Student: The target is the ribonuclease P protein component: MRADVAAFCLKVWSATTPATPGRDRRLPRARILRRRPEFLAIRLKGGTQSGTQLKLNWRKQPRQDRRMAIVVPKACGNAVVRNRIKRWVREGWRNLQSDLVVGSDSVWIARPSAGKAGSEILRKEMIRLYQRAGLWLGGS

The starting nanobody, numbered sequentially, is: DVQLQASGGGSVQAGGSLRLSCVASQNILRFYVIGWYRQVPGSQRERVALIDEFGITIAGSVEGRFTISRDNAKNSIYLQMNNLKPEDSAVYYCRALGRGNYWGQGTQVTVSS

Computed backbone of the complex, before any changes:
Amino acid sequence: MRADVAAFCLKVWSATTPATPGRDRRLPRARILRRRPEFLAIRLKGGTQSGTQLKLNWRKQPRQDRRMAIVVPKACGNAVVRNRIKRWVREGWRNLQSDLVVGSDSVWIARPSAGKAGSEILRKEMIRLYQRAGLWLGGS
Amino acid sequence: DVQLQASGGGSVQAGGSLRLSCVASQNILRFYVIGWYRQVPGSQRERVALIDEFGITIAGSVEGRFTISRDNAKNSIYLQMNNLKPEDSAVYYCRALGRGNYWGQGTQVTVSS
């Protein structure tokens, strides 16, 4: 069984840290990891953190934004279930992205149990895994 | 373990300036996000200003008034606080975040109107 990275069309939500301090913190439009080599570098050479519902591969880059991708394997359920997981992860990430270390790239991979977890559990797990990775800028 | 020592707090009138210093016990510069947080009693610590190898991040509430800098030779970071306001009163902590999560002891800043 082969993981087909191209079949999981990547969507990147980024929070660009302003080049000038104090600038608008509105959530920017989603940015997509559009290059397979960047995606593979994160998967092969990045850090890894694993939880019950999600797995995180991550890497710091010399960039002024934060990017993410979400991979939901077919084992997680049918298209309805998989799209729901994608939505929960993207929205959770959108709301927490200003608390991430600048220049972080994240590949989130859903585990089969994610479909029954709900958005709050997934958001809390993303925060916990970012804390373990040393990427969480929140005050804890 | 990395130890962080913060200093430079004190009392000033509104409009005044203070400079905080944080000295690290080890060279922490390449792999850590380093900076300042502040805490008012009853609240979580909030970010004020951070610096890493890619740049500086500063909170909107202090933009244009506070400046973060570092001196690599002295393993130190600094927070220059200008045009201080009463709402800037808090305990200020330095932090180093990377392979570990290290906090300095706090230094009190009090701004009277």

Every structure and binding effect here is computed, not measured.

Would changing the binder's isoleucine 56 to asparagine and asparagine 101 to glutamate help or hurt? Ile56, in CDR2, has no steady contact; Asn101, in CDR3, hydrogen-bonds to the target's Ser140 backbone.

Tutor: Hurt, badly, by prediction. No reliable binding pose emerges, and this pair alone cannot assign blame.

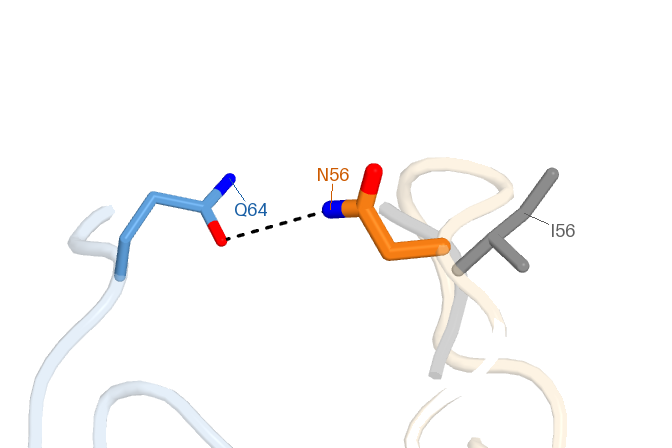
Isoleucine 56 to asparagine near target Gln64, with the old side chain gray, the new orange and the target blue. These views use one predicted model apiece and draw its polar contacts as dashes; the text follows the consensus of the predictions, so the two can differ.

Student: Is isoleucine 56 to asparagine alone expected to damage binding?

Tutor: It is; predicted binding suffers greatly. The pose becomes uncertain, which Ile56's lack of contacts leaves unexplained.

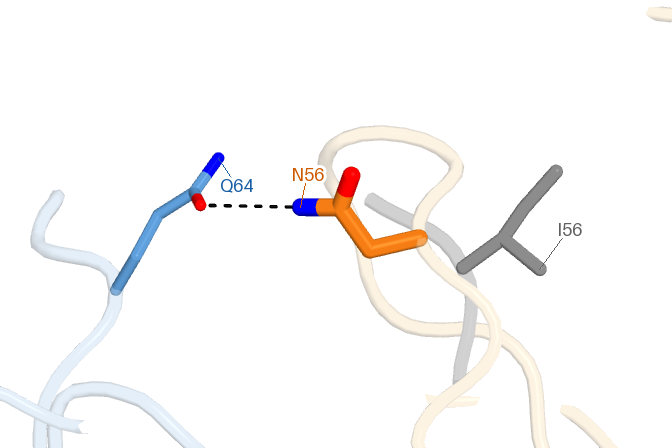
Isoleucine 56 to asparagine, beside target Gln64.

Student: In CDR1, Val33 rests against target Val101. In CDR2, Phe54 meets target Pro62 and hydrogen-bonds through its backbone to target Gln64. Which is predicted to bind more tightly, the template or a variant with valine 33 to isoleucine and phenylalanine 54 to proline?

Tutor: The template, still the starting design, by a wide predicted margin. The variant has no convincing placement. Proline may distort the loop, or isoleucine may crowd Val101.

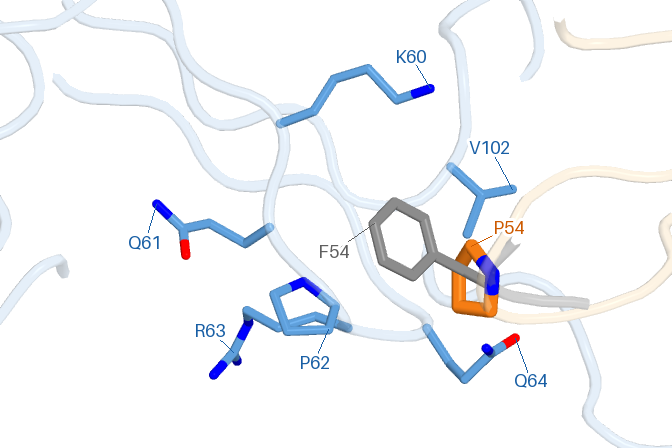
Phenylalanine 54 to proline, overlaid on the template's pose near target Pro62 and Gln64.

Student: Would phenylalanine 54 to lysine help or hurt, together with threonine 57 to serine, at a CDR2 position without steady contacts?

Tutor: Hurt, severely, in the prediction, leaving no dependable pose. Lysine may be a poor substitute for a ring against target Pro62, though serine could contribute.

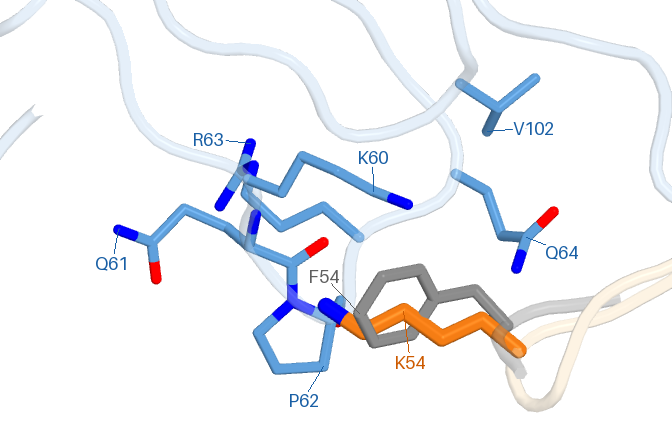
Phenylalanine 54 to lysine, overlaid on the template's pose near target Pro62 and Arg63.

Student: Does phenylalanine 54 to tyrosine, with threonine 57 to asparagine, damage predicted binding?

Tutor: It does; modelled binding falls and the pose is unclear. Keeping an aromatic ring is not enough in this pairing.

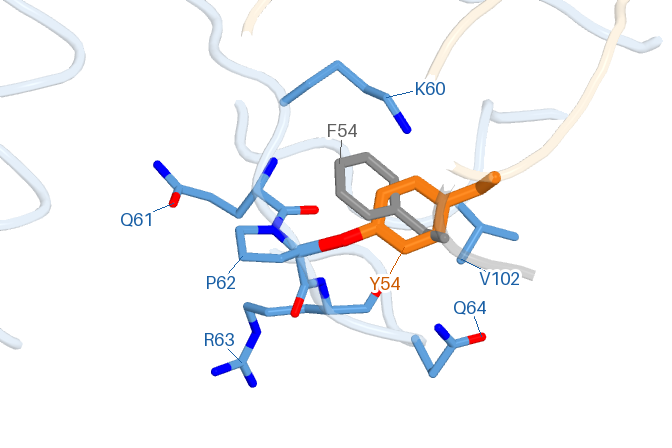
Phenylalanine 54 to tyrosine, near target Pro62 and Gln64.

Student: Take asparagine 101 to glutamate alone, replacing the partner of target Ser140. Is the variant or the template expected to bind more tightly?

Tutor: The template is predicted to, by far. The variant cannot be placed reliably. Ser140 ends the target chain, so its terminal carboxylate may repel glutamate.

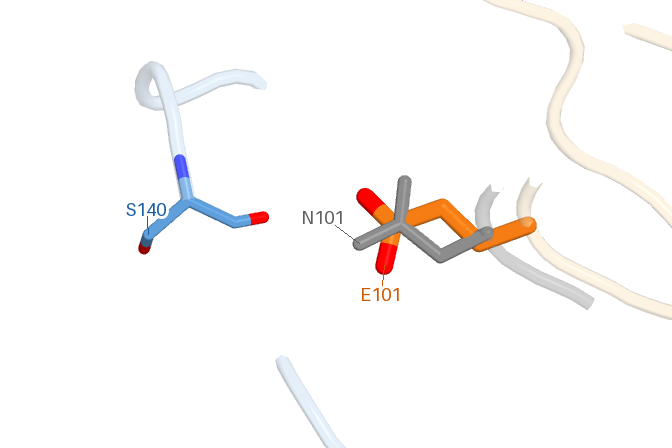
Asparagine 101 to glutamate, overlaid on the template's pose near target Ser140.

Student: Would phenylalanine 54 to valine, by itself, help or hurt?

Tutor: Hurt; expected binding drops steeply, with no clear pose. A short, branched side chain probably cannot cover target Pro62 as the ring does.

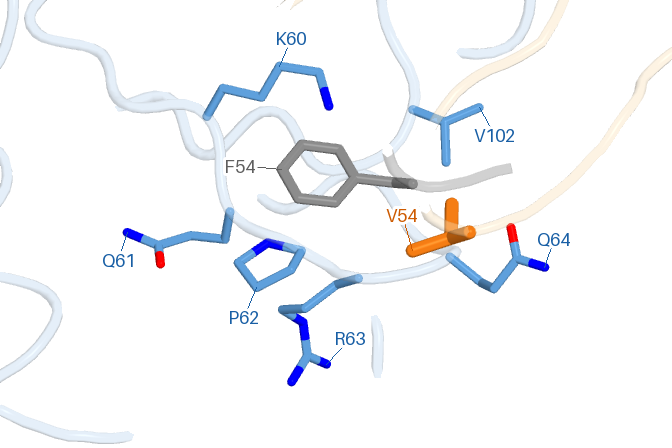
Phenylalanine 54 to valine, near target Pro62 and Val102.

Student: Gly98, in CDR3, grazes target Gly134. Does glycine 98 to phenylalanine, combined with isoleucine 56 to asparagine, damage computed binding?

Tutor: It doesn't; predicted binding improves greatly, and this variant becomes the template. The pose shifts: Asn56 hydrogen-bonds to target Gln64, and binder Tyr32 gains contact with target Lys60, Val101 and Leu135. Binder Arg47 gives up target Leu137 and its bond to the target's Ser98 backbone.

Asn56 alone is predicted to be harmful, so Phe98 makes the difference in its presence, yet has no steady target contact. Perhaps replacing flexible glycine reshapes CDR3.

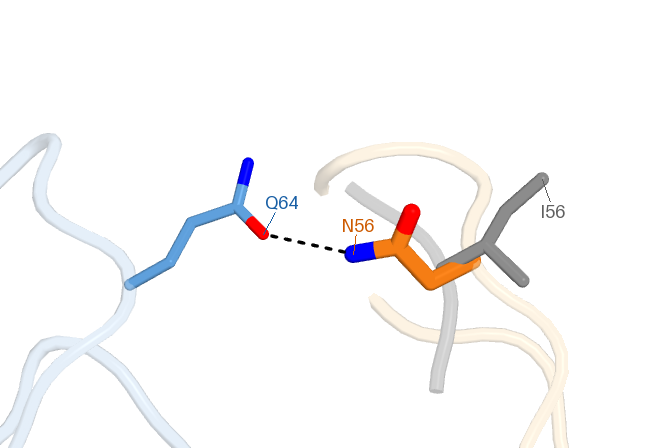
Isoleucine 56 to asparagine, with target Gln64.

Student: Tyr32, in CDR1, now lies against target Trp58, Lys60, Val101 and Leu135. Which is predicted to bind more tightly, the template or tyrosine 32 to glutamine?

Tutor: The template, by a large computed margin. Gln32 only brushes target Lys60 and Gly134, suggesting this largely nonpolar patch needs a broad ring.

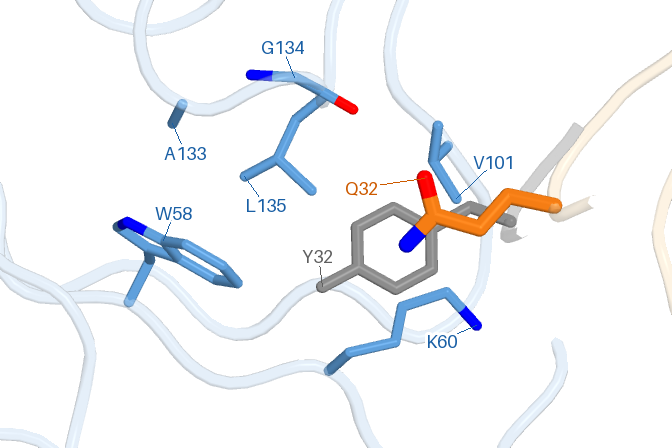
Tyrosine 32 to glutamine, among target Trp58, Lys60, Val101 and Leu135.

Student: Phe54 now touches target Pro62, Arg63, Gln64 and Val102, while Leu97, in CDR3, meets target Gly134. Would phenylalanine 54 to serine plus leucine 97 to tyrosine help or hurt?

Tutor: Hurt, heavily, according to the prediction. No trustworthy pose remains; lost packing at 54 or added bulk at 97 could be responsible.

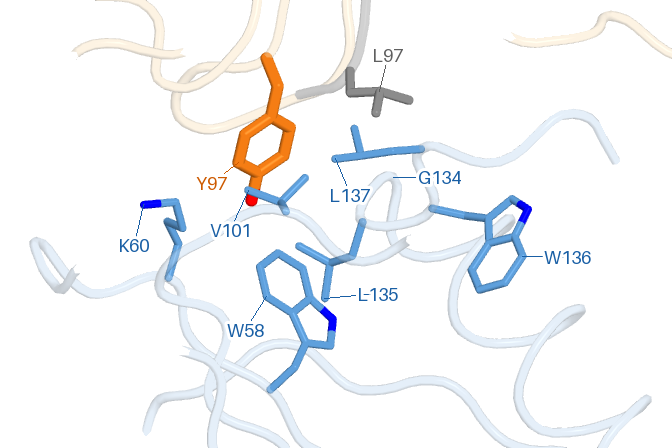
Leucine 97 to tyrosine, near target Val101 and Gly134.

Student: Does leucine 97 to tyrosine damage predicted binding on its own?

Tutor: It does; modelled binding suffers sharply, and the placement is again doubtful. The ring may be too large for the space beside target Gly134.

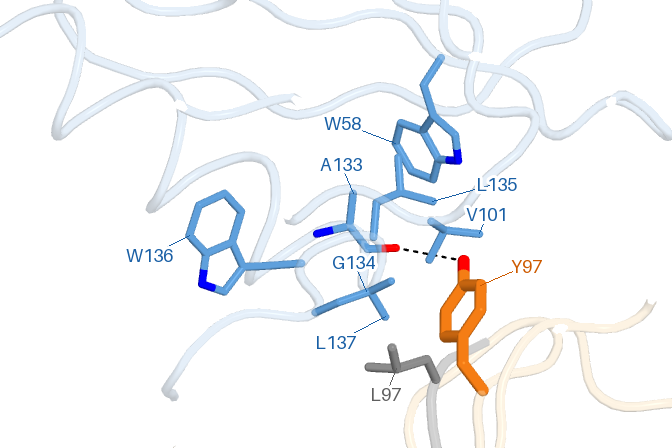
Leucine 97 to tyrosine, near target Gly134 and Leu137.

Student: Compare tyrosine 32 to tryptophan, on the patch around target Trp58, with the template. Which has the tighter modelled binding?

Tutor: The variant, by prediction, and it becomes the template. Trp32 keeps tyrosine's partners and adds target Gly134, probably because its larger ring covers more of the patch.

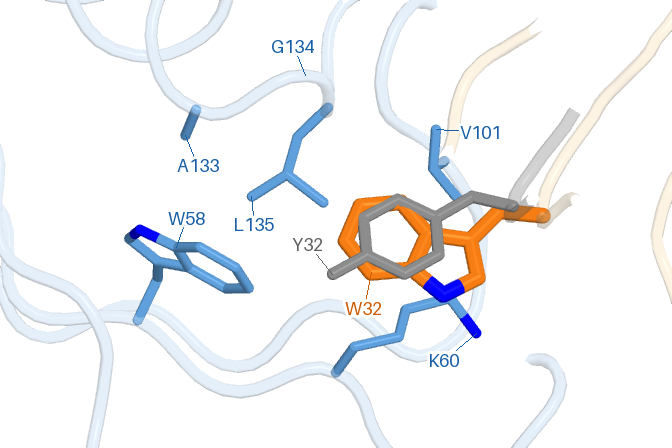
Tyrosine 32 to tryptophan, among target Trp58, Lys60, Val101, Gly134 and Leu135.

Student: Asp52, in CDR2, skims target Val102. Would aspartate 52 to glutamate with phenylalanine 54 to histidine help or hurt?

Tutor: Hurt, by prediction. Glu52 still only skims Val102. His54 hydrogen-bonds to the target's Arg63 backbone but loses Pro62. The pose shifts, restoring binder Arg47's earlier contacts while separating Trp32 from target Val101 and Asn56 from target Gln64. That looks like a poor trade, though neither change is isolated.

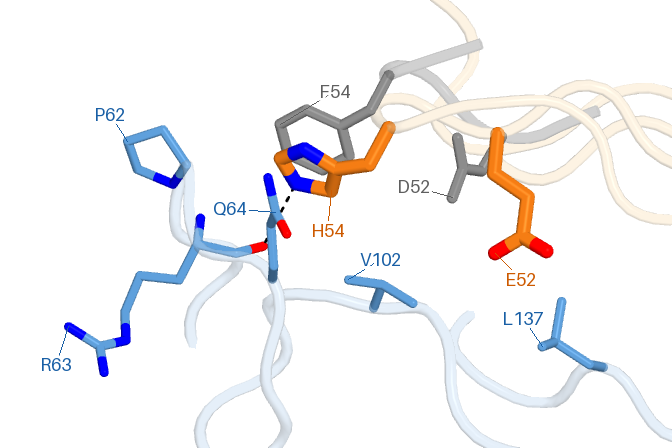
Phenylalanine 54 to histidine and aspartate 52 to glutamate, near target Pro62, Arg63 and Val102.

Student: Gly100, in CDR3, lightly touches target Ala133 and Gly134. Is glycine 100 to tyrosine expected to damage binding?

Tutor: It isn't; predicted binding is stable, and the template stays. Binder Arg99 gains contact with target Trp58, but Tyr100 touches as lightly as glycine, so its ring apparently adds little.

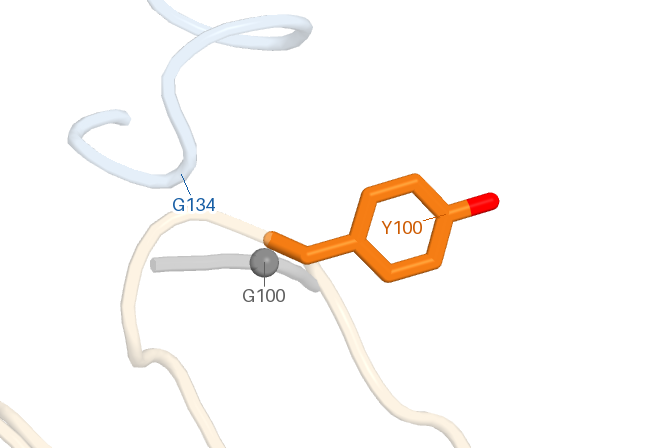
Glycine 100 to tyrosine, beside target Gly134.

Student: In CDR2, Leu50 just reaches target Leu137, and Glu53 forms a salt bridge with target Lys60. Which is predicted to bind more tightly, the template or leucine 50 to tryptophan with glutamate 53 to aspartate?

Tutor: The template is expected to. Trp50 finds no steady partner, and Asp53 loses the bridge, probably being too short. Binder Arg47 regains target Leu137, but Trp32 loses target Val101 and Asn56 its bond to Gln64. Either change could be responsible.

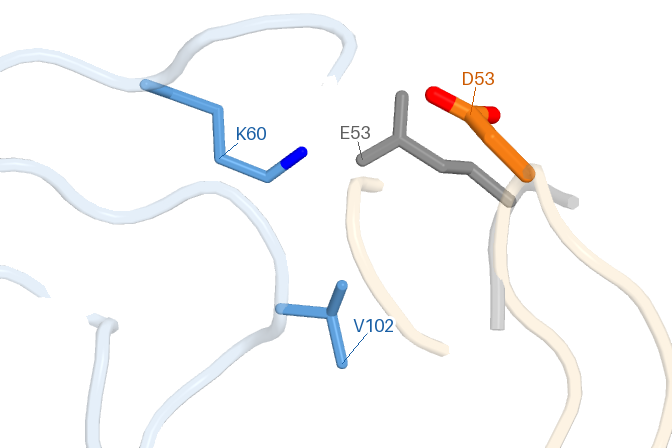
Glutamate 53 to aspartate, near target Lys60 and Val102.

Student: Would leucine 97 to isoleucine, at the contact with target Gly134, help or hurt?

Tutor: Neither, really; computed binding is similar, so the template stays. In a shifted pose, Ile97 meets target Val101 instead, while binder Trp32 loses target Gly134 and binder Trp103 loses target Gly139. An aliphatic side chain of equal size seems tolerated.

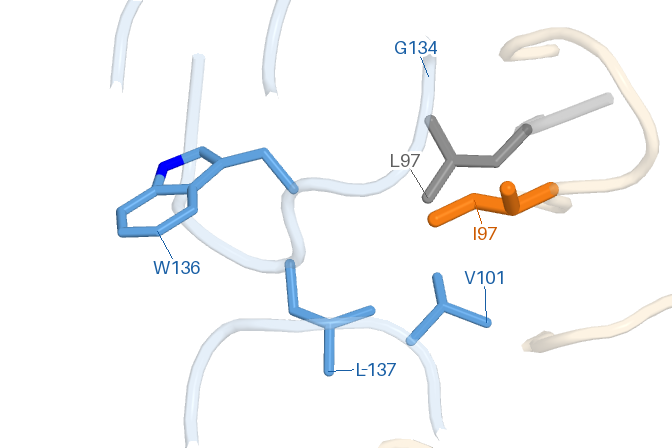
Leucine 97 to isoleucine, near target Val101 and Gly134.

Student: Which design is best overall?

Tutor: The one carrying tyrosine 32 to tryptophan, isoleucine 56 to asparagine and glycine 98 to phenylalanine: DVQLQASGGGSVQAGGSLRLSCVASQNILRFWVIGWYRQVPGSQRERVALIDEFGNTIAGSVEGRFTISRDNAKNSIYLQMNNLKPEDSAVYYCRALFRGNYWGQGTQVTVSS

It is predicted to bind far better than the start, with moderate confidence in its interface.

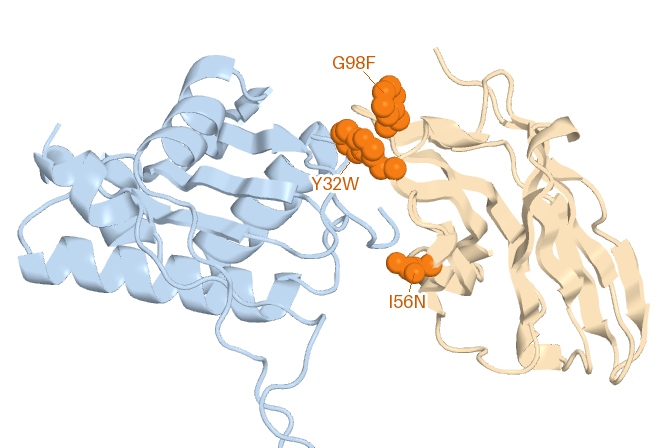
The final complex, with the target pale blue, the binder pale orange and the changed side chains as orange spheres.

Student: What does this target want from a binder?

Tutor: The predictions favor a large aromatic at binder position 32, covering target Trp58, Lys60, Val101 and Leu135, and phenylalanine at 54, against the target's Pro62 loop. They favor leucine or isoleucine at 97, and Asn56 together with Phe98.

The best model also has salt bridges from binder Glu53 to target Lys60 and binder Arg47 to target Asp99. Binder Tyr37 and Arg95 hydrogen-bond to the backbone of the target's tail, while binder Arg45 and Trp103 lie against its Gly139, though none of these is changed alone.

The predictions argue against glutamine at 32, tyrosine at 97, Asn56 by itself, glutamate at 101 in the starting design, and giving up the phenylalanine at 54.